# Mutating a minibinder against ribosomal protein bL27

The target is bacterial large ribosomal subunit protein bL27.

Target sequence: MSHTKAGGSTRNGRDSAGKRLGVKSYGGEVIRTGGIIVRQRGSRIEAGEGVAMGVDQTLYAMRDGVVAFTTRQVQKFTGTKVRRTFAMVVDPK

Starting binder sequence: SIEEEFKKAFDKIIKKYGEKDLEIVLMVIAALRELEAGDEEKYEKVKNKSPKVKKILDKLEKKFSKKELKEMADVFAELFNEYQEEKKKNQ

Computed backbone of the complex, before any changes:
Amino acid sequence: MSHTKAGGSTRNGRDSAGKRLGVKSYGGEVIRTGGIIVRQRGSRIEAGEGVAMGVDQTLYAMRDGVVAFTTRQVQKFTGTKVRRTFAMVVDPK
Amino acid sequence: SIEEEFKKAFDKIIKKYGEKDLEIVLMVIAALRELEAGDEEKYEKVKNKSPKVKKILDKLEKKFSKKELKEMADVFAELFNEYQEEKKKNQ
Repeated sequence: MSHTKAGGSTRNGRDSAGKRLGVKSYGGEVIRTGGIIVRQRGSRIEAGEGVAMGVDQTLYAMRDGVVAFTTRQVQKFTGTKVRRTFAMVVDPK
Repeated sequence: SIEEEFKKAFDKIIKKYGEKDLEIVLMVIAALRELEAGDEEKYEKVKNKSPKVKKILDKLEKKFSKKELKEMADVFAELFNEYQEEKKKNQ
């Protein structure tokens, strides 16, 4: 049910879980160098451009800018497609 | 000036950690931003996640007042940004 509906998924889904699991900054938010973007225990969200992963797997802004998240499918060596979410810091418009 | 003392402190840190442990410098800045925001609990959490970060912040606490540490985050961040731009030019 919930994993097959986009509208339904937003009401109980990852946004809420991400917020409770230590997401500190959402997409579109302004951030400064050293700001915490995501606290995580593993590498669930990967470090994209303008982001560094610390020794504690926390994602930190490496520059001033605006937080963005992008999700893309990548193909593993075995041909399996997996979704990878990247945190990025981009220039403000 | 206090800004000059901040710069001297940053130069020592980046000289020691900038080539191999740059994420340690970034974590120091992150801790200082938590202190700037008044969140001493989160400051301590970041500080204690790494012995290297703790060692750096302990030294800064001995030299600078808490008020000065709250002001340090922006100066360190600017110097960090300049360091990264310099590295890009040298690639």

All structures and binding effects here come from computation, not measurement.

## Design 1: M27E and R33Y

M27E and R33Y produce far weaker predicted binding than the starting binder, our first incumbent. In the binder's helix 2, Met27 rests against target Val55 and Tyr60, while Arg33 lies along target Arg32 and hydrogen-bonds to the Thr33 backbone. The mutant cannot be placed reliably. A charge in a hydrophobic contact or a lost hydrogen bond could be responsible.

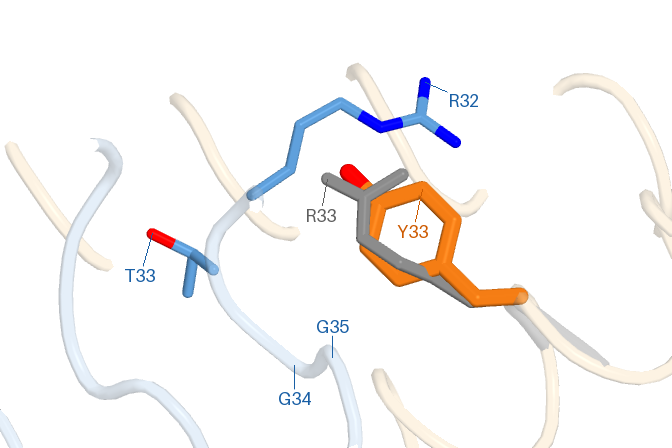
R33Y overlaid on the earlier pose near target Arg32 and Thr33, with the old side chain gray, the new one orange and target residues blue. Throughout, dashed lines are the polar contacts of just the one model drawn; the text counts only contacts that most of the models share.

## Design 2: R33A and K42R

Should the binder carry R33A and K42R, its predicted affinity falls sharply. Alanine removes a positive charge beside target Arg32 but cannot replace arginine's packing or hydrogen bonding. Binder position 42, near target Lys24, stays positive. No dependable complex emerges. Both rejected designs replace Arg33, which suggests that it matters, although neither isolates it.

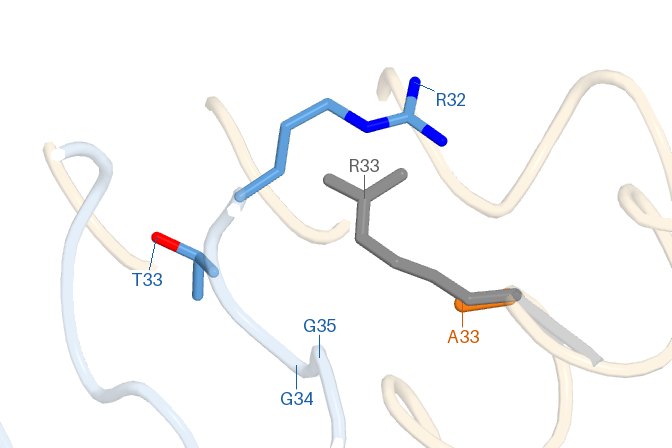
R33A overlaid on the earlier pose, beside target Arg32, Thr33 and Gly34.

## Design 3: K42E and V46I

With K42E and V46I in place, modelled binding is stronger than the incumbent's. In the binder's helix 3, Lys42 sits near the like-charged target Lys24, whereas Glu42 packs against target Arg39 and forms a salt bridge with it. Position 46 only grazes the target with either side chain, so the charge reversal is the likelier cause. Both mutations carry forward, although binder Glu36 loses its salt bridge to target Arg32.

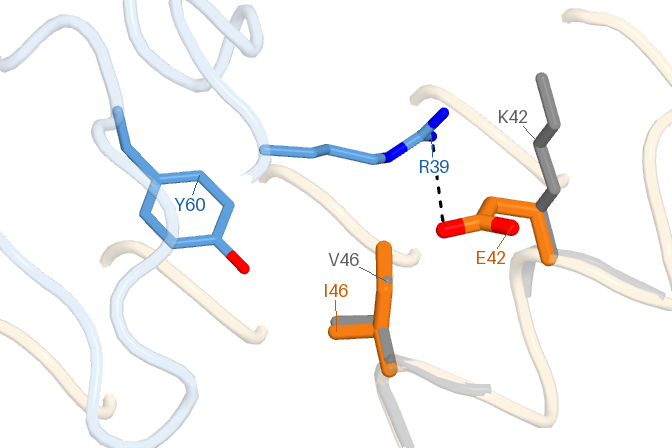
K42E and V46I near target Arg39 and Tyr60, with the old binder overlaid on the new pose.

## Design 4: L26V

In the presence of L26V, computed binding appears enhanced. Leu26, in helix 2, contacts target Tyr60, Ala61 and Met62, and valine keeps only Tyr60. However, binder Ile29 now meets target Thr33 and binder Ala30 meets target Gly34, while Glu42 loses its packing with target Arg39. The shorter side chain may let the helix settle closer. Val26 joins the incumbent.

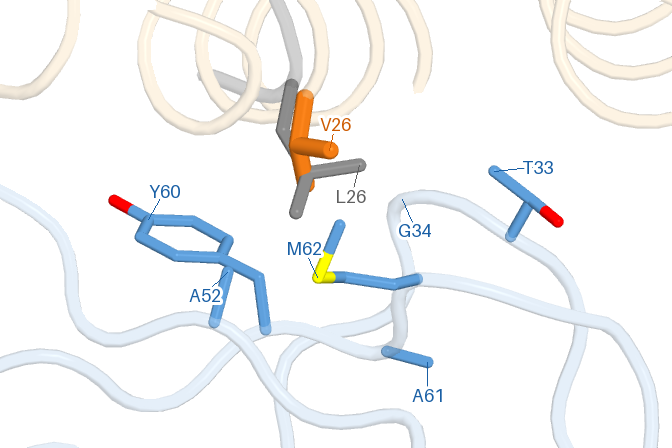
L26V among target Thr33, Gly34, Tyr60, Ala61 and Met62.

## Design 5: I13L, K16E, E82K and Q84M

Under I13L, K16E, E82K and Q84M, interaction with the target is predicted to be favoured. Binder positions 13 and 16 in helix 1, and 82 in helix 5, make no lasting target contact before or after. Gln84 hydrogen-bonds to the backbone of target Met62, a residue that Met84 merely brushes. These contacts do not explain the gain. All four mutations are kept.

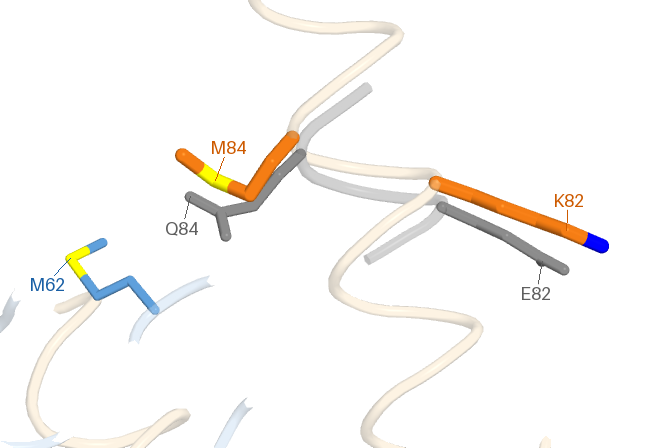
Q84M and E82K, shown with target Met62.

## Design 6: K45R

The predicted consequence of K45R for complex formation is a gain. Lys45, in helix 3, has no stable partner on the target. Arg45 forms a salt bridge with target Asp56, hydrogen-bonds to Thr58 and lies against Arg39. Its broad guanidinium group can serve several partners, which probably outweighs the repulsion between the arginines. Binder Glu34 and Glu42 also gain contact with target Ile36, and Glu42 packs against Arg39 again. This becomes the incumbent.

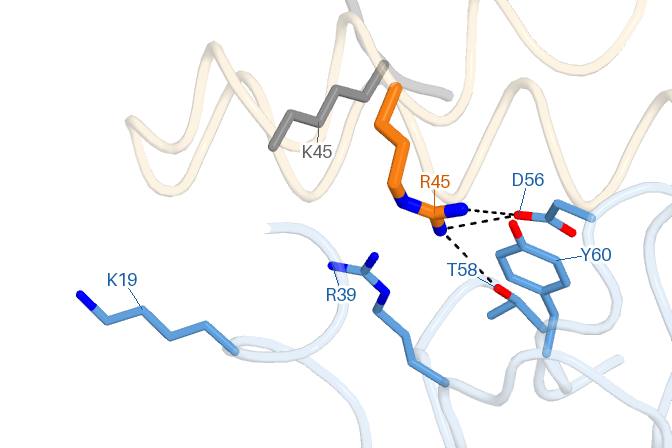
K45R beside target Arg39, Asp56 and Thr58.

## Design 7: V26L

What V26L produces is weaker predicted binding. In the incumbent, Val26 touches target Tyr60 and Met62, while the restored leucine holds only Met62. Binder Met27 gains target Val55, but binder Leu22 loses Met62 and Ala30 loses target Gly34. As in Design 4, valine seems to let its neighbours fit better, and it stays.

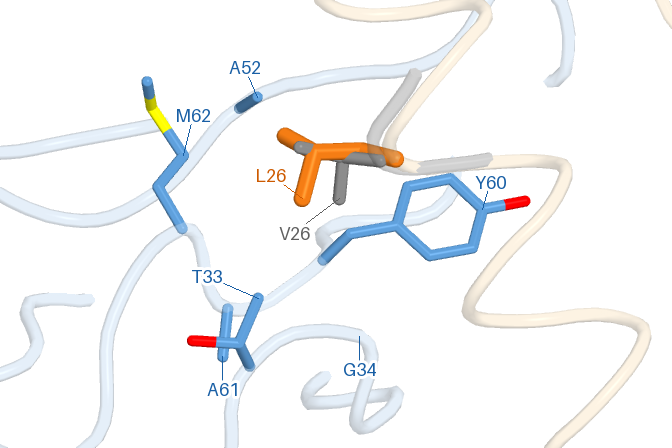
V26L with target Gly34, Tyr60 and Met62.

## Design 8: M84W

Should the binder carry M84W, its affinity is expected to fall. Tryptophan, near the end of helix 5, presses against target Met62 where methionine only skims it. Elsewhere, binder Glu34 leaves target Ile36, and Arg45 loses its hydrogen bond to target Thr58. The bulky ring may improve one contact by shifting others apart. Met84 is retained.

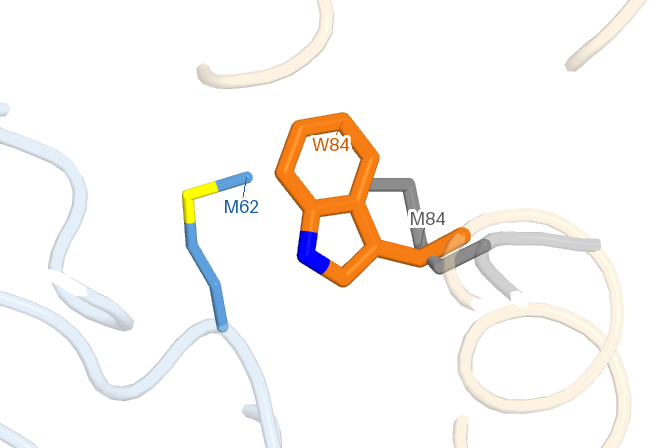
M84W next to target Met62.

## Design 9: E3K and A77G

With E3K and A77G in place, computed binding is about the same as the incumbent's. Binder position 3, in helix 1, has no persistent target contact with either charge. In helix 5, glycine removes the Ala77 methyl group and most of its contact with target Thr33. That small contact appears dispensable, but neither mutation is adopted.

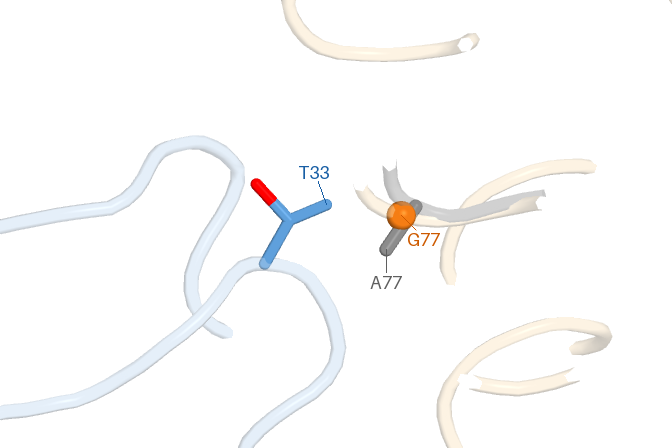
A77G beside target Thr33.

## Design 10: E42R

In the presence of E42R, modelled binding appears greatly diminished. Binder Glu42 contacts target Ile36 and pairs with Arg39. Arginine still touches Arg39, but replaces the salt bridge with a positive charge close to both it and target Lys24. Binder Arg45 also parts from Arg39, and Glu34 from Ile36. Repulsion is the likely reason, consistent with Design 3, and Glu42 remains.

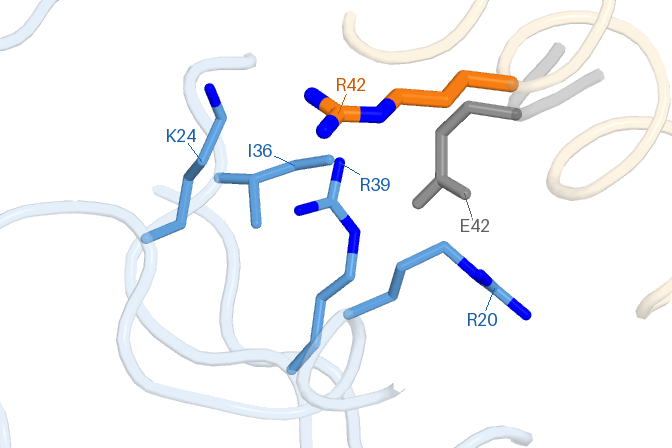
E42R among target Arg20, Lys24, Ile36 and Arg39.

## Design 11: A30L and I46V

Under A30L and I46V, the predicted interaction is strongly disfavoured. Ala30, in helix 2, fits against target Gly34 and Tyr60, whereas binder Ile46 only grazes target Ile36 and Tyr60. The mutant has no trustworthy bound structure. Since earlier binders accommodate Val46, crowding by leucine is the more plausible cause, though it is not tested alone. The incumbent stands.

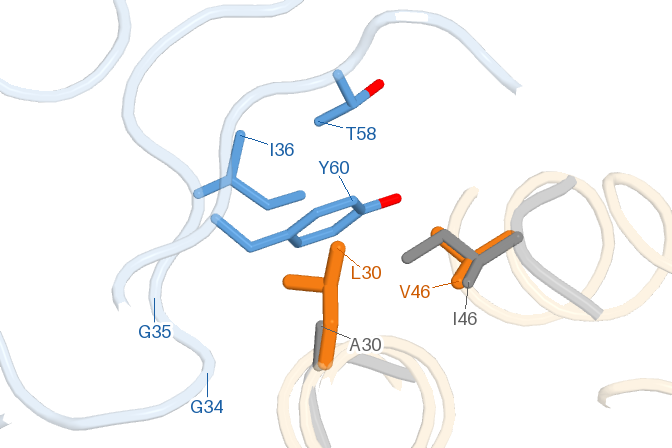
A30L and I46V overlaid on the earlier pose, near target Gly34, Ile36 and Tyr60.

## Design 12: D74L

For complex formation, the computed consequence of D74L is a loss. Asp74, in helix 5, forms a salt bridge with target Arg32, which the uncharged leucine hardly contacts. Binder Met27 gains target Val55 and Glu42 pairs with target Arg20, but these apparently do not repay the lost charge pair. Asp74 is kept.

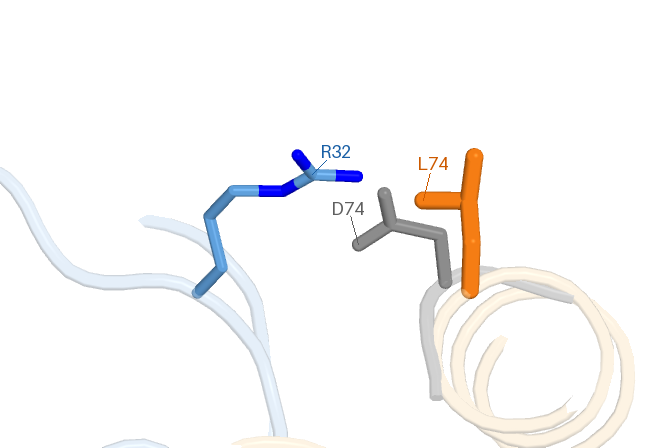
D74L next to target Arg32.

## Design 13: E23Q, V26Q, K49R and F80V

Together, E23Q, V26Q, K49R and F80V produce much weaker predicted binding. In the incumbent, Val26 and Phe80 share target Met62 and also touch target Tyr60 and Thr33, respectively. Binder Lys49 rests on target Asp56, and Glu23 skims target Ala52 and Met53. The mutant's placement is uncertain. A polar residue at 26 and a smaller one at 80 could erode hydrophobic packing, but no single mutation can be blamed. All four are dropped.

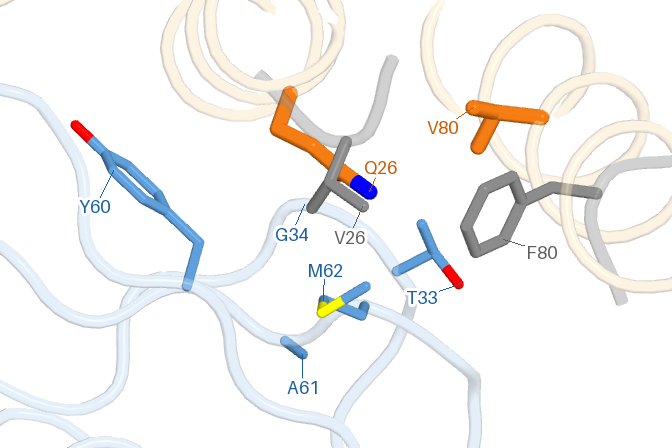
V26Q and F80V with target Thr33, Tyr60 and Met62.

## Design 14: R45E

If the binder carries R45E, its modelled affinity falls. Glutamate gives up arginine's contacts with target Arg39, Asp56 and Thr58 and forms a salt bridge with target Arg20 instead. Binder Glu34 and Glu42 both lose target Ile36. One new charge pair seems a poor exchange for that network, so Arg45 stays.

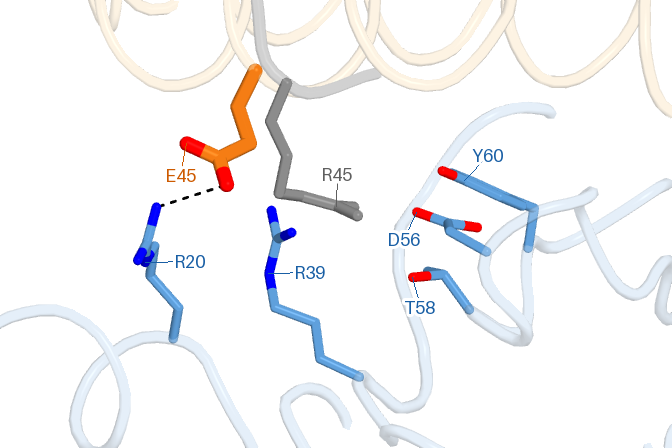
R45E among target Arg20, Arg39, Asp56 and Thr58.

## Design 15: L13I

With L13I in place, predicted binding roughly matches the incumbent's. Neither isomer at this helix 1 position makes steady contact with the target, so the interface probably feels little of the swap. Leu13 is retained.

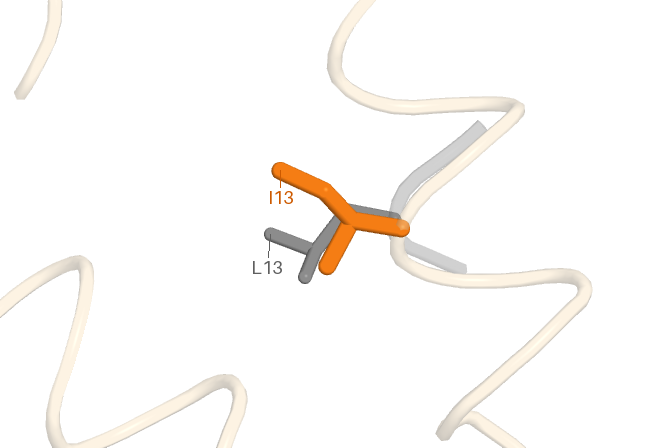
L13I, with no target residue near enough to be drawn.

## Design 16: L22M, E42D, K49H and S50A

In the presence of L22M, E42D, K49H and S50A, computed binding appears diminished. Binder positions 22 and 49 still contact target Met62 and Asp56, respectively, and loop position 50 still grazes target Val55. Asp42 keeps the salt bridge to target Arg39 but, one carbon shorter, no longer packs against it or Ile36. Reach may therefore matter alongside charge, although the other mutations could contribute. None is adopted.

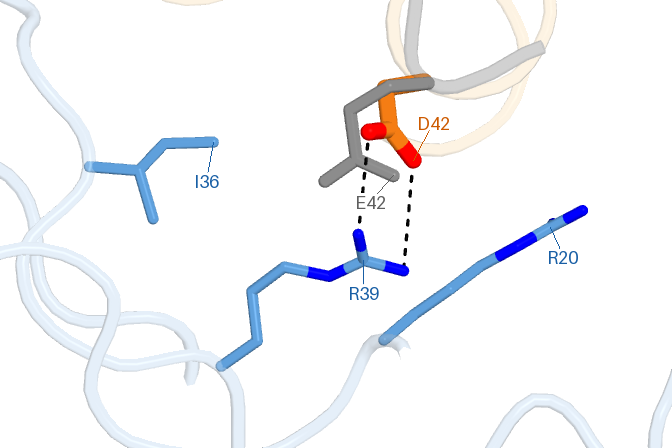
E42D near target Arg20, Ile36 and Arg39.

## Design 17: F80M and N81Y

Under F80M and N81Y, interaction is expected to be heavily disfavoured. In helix 5, Phe80 covers target Thr33 and Met62, while Asn81 hydrogen-bonds to target Thr33 and Asp64. No reliable arrangement is found for the mutant. Methionine lacks the flat ring and tyrosine is much larger than asparagine, so either could disrupt this patch. Both are rejected.

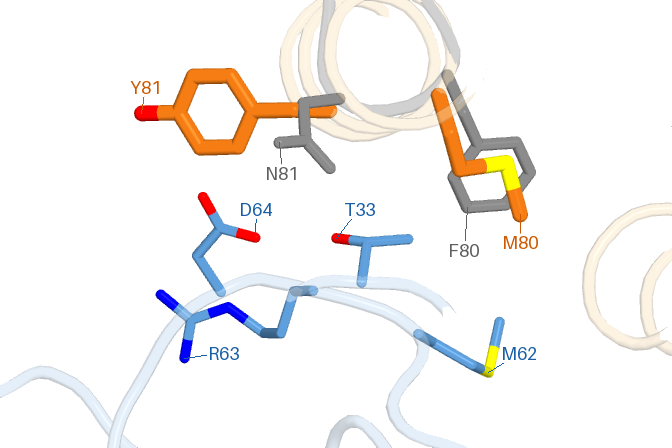
F80M and N81Y beside target Thr33, Met62, Arg63 and Asp64.

## The resulting binder

The best overall is Design 6, predicted to bind far better than the start. It carries I13L, K16E, L26V, K42E, K45R, V46I, E82K and Q84M.

Final sequence: SIEEEFKKAFDKLIKEYGEKDLEIVVMVIAALRELEAGDEEEYERIKNKSPKVKKILDKLEKKFSKKELKEMADVFAELFNKYMEEKKKNQ

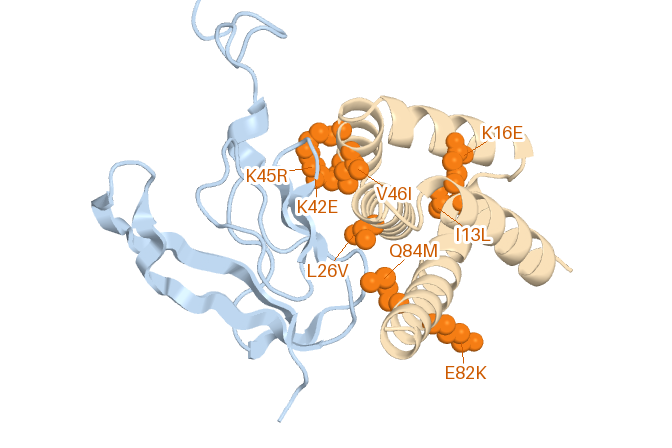
The whole final complex, with the target pale blue, the binder pale orange and side chains that differ from the start as orange spheres.

## What bL27 wants from a binder

The predictions favour compact nonpolar side chains where helix 2 crosses target Gly34, Tyr60 and Met62: valine over leucine at 26, and probably alanine at 30, supported by binder Leu22, Met27 and Ile29. Binder Arg33, Phe80 and Asn81 all engage target Thr33 and look worth preserving, although that evidence comes from combined mutations.

Charges are favoured where they match local partners. Binder position 42 suits glutamate, which reaches target Arg39 and Ile36. Position 45 suits arginine, which links target Asp56 and Thr58, and position 74 suits aspartate, opposite target Arg32. Binder Asp39 and Glu41 also pair with target Arg20, but are untested.

The predictions argue against a positive charge at binder position 42, a negative one at 45, leucine at 74 and tryptophan at 84. Less certainly, they argue against bulk at 30 and polar residues at 26 or 27. A new contact tends to be favoured only when the rest of the interface stays seated.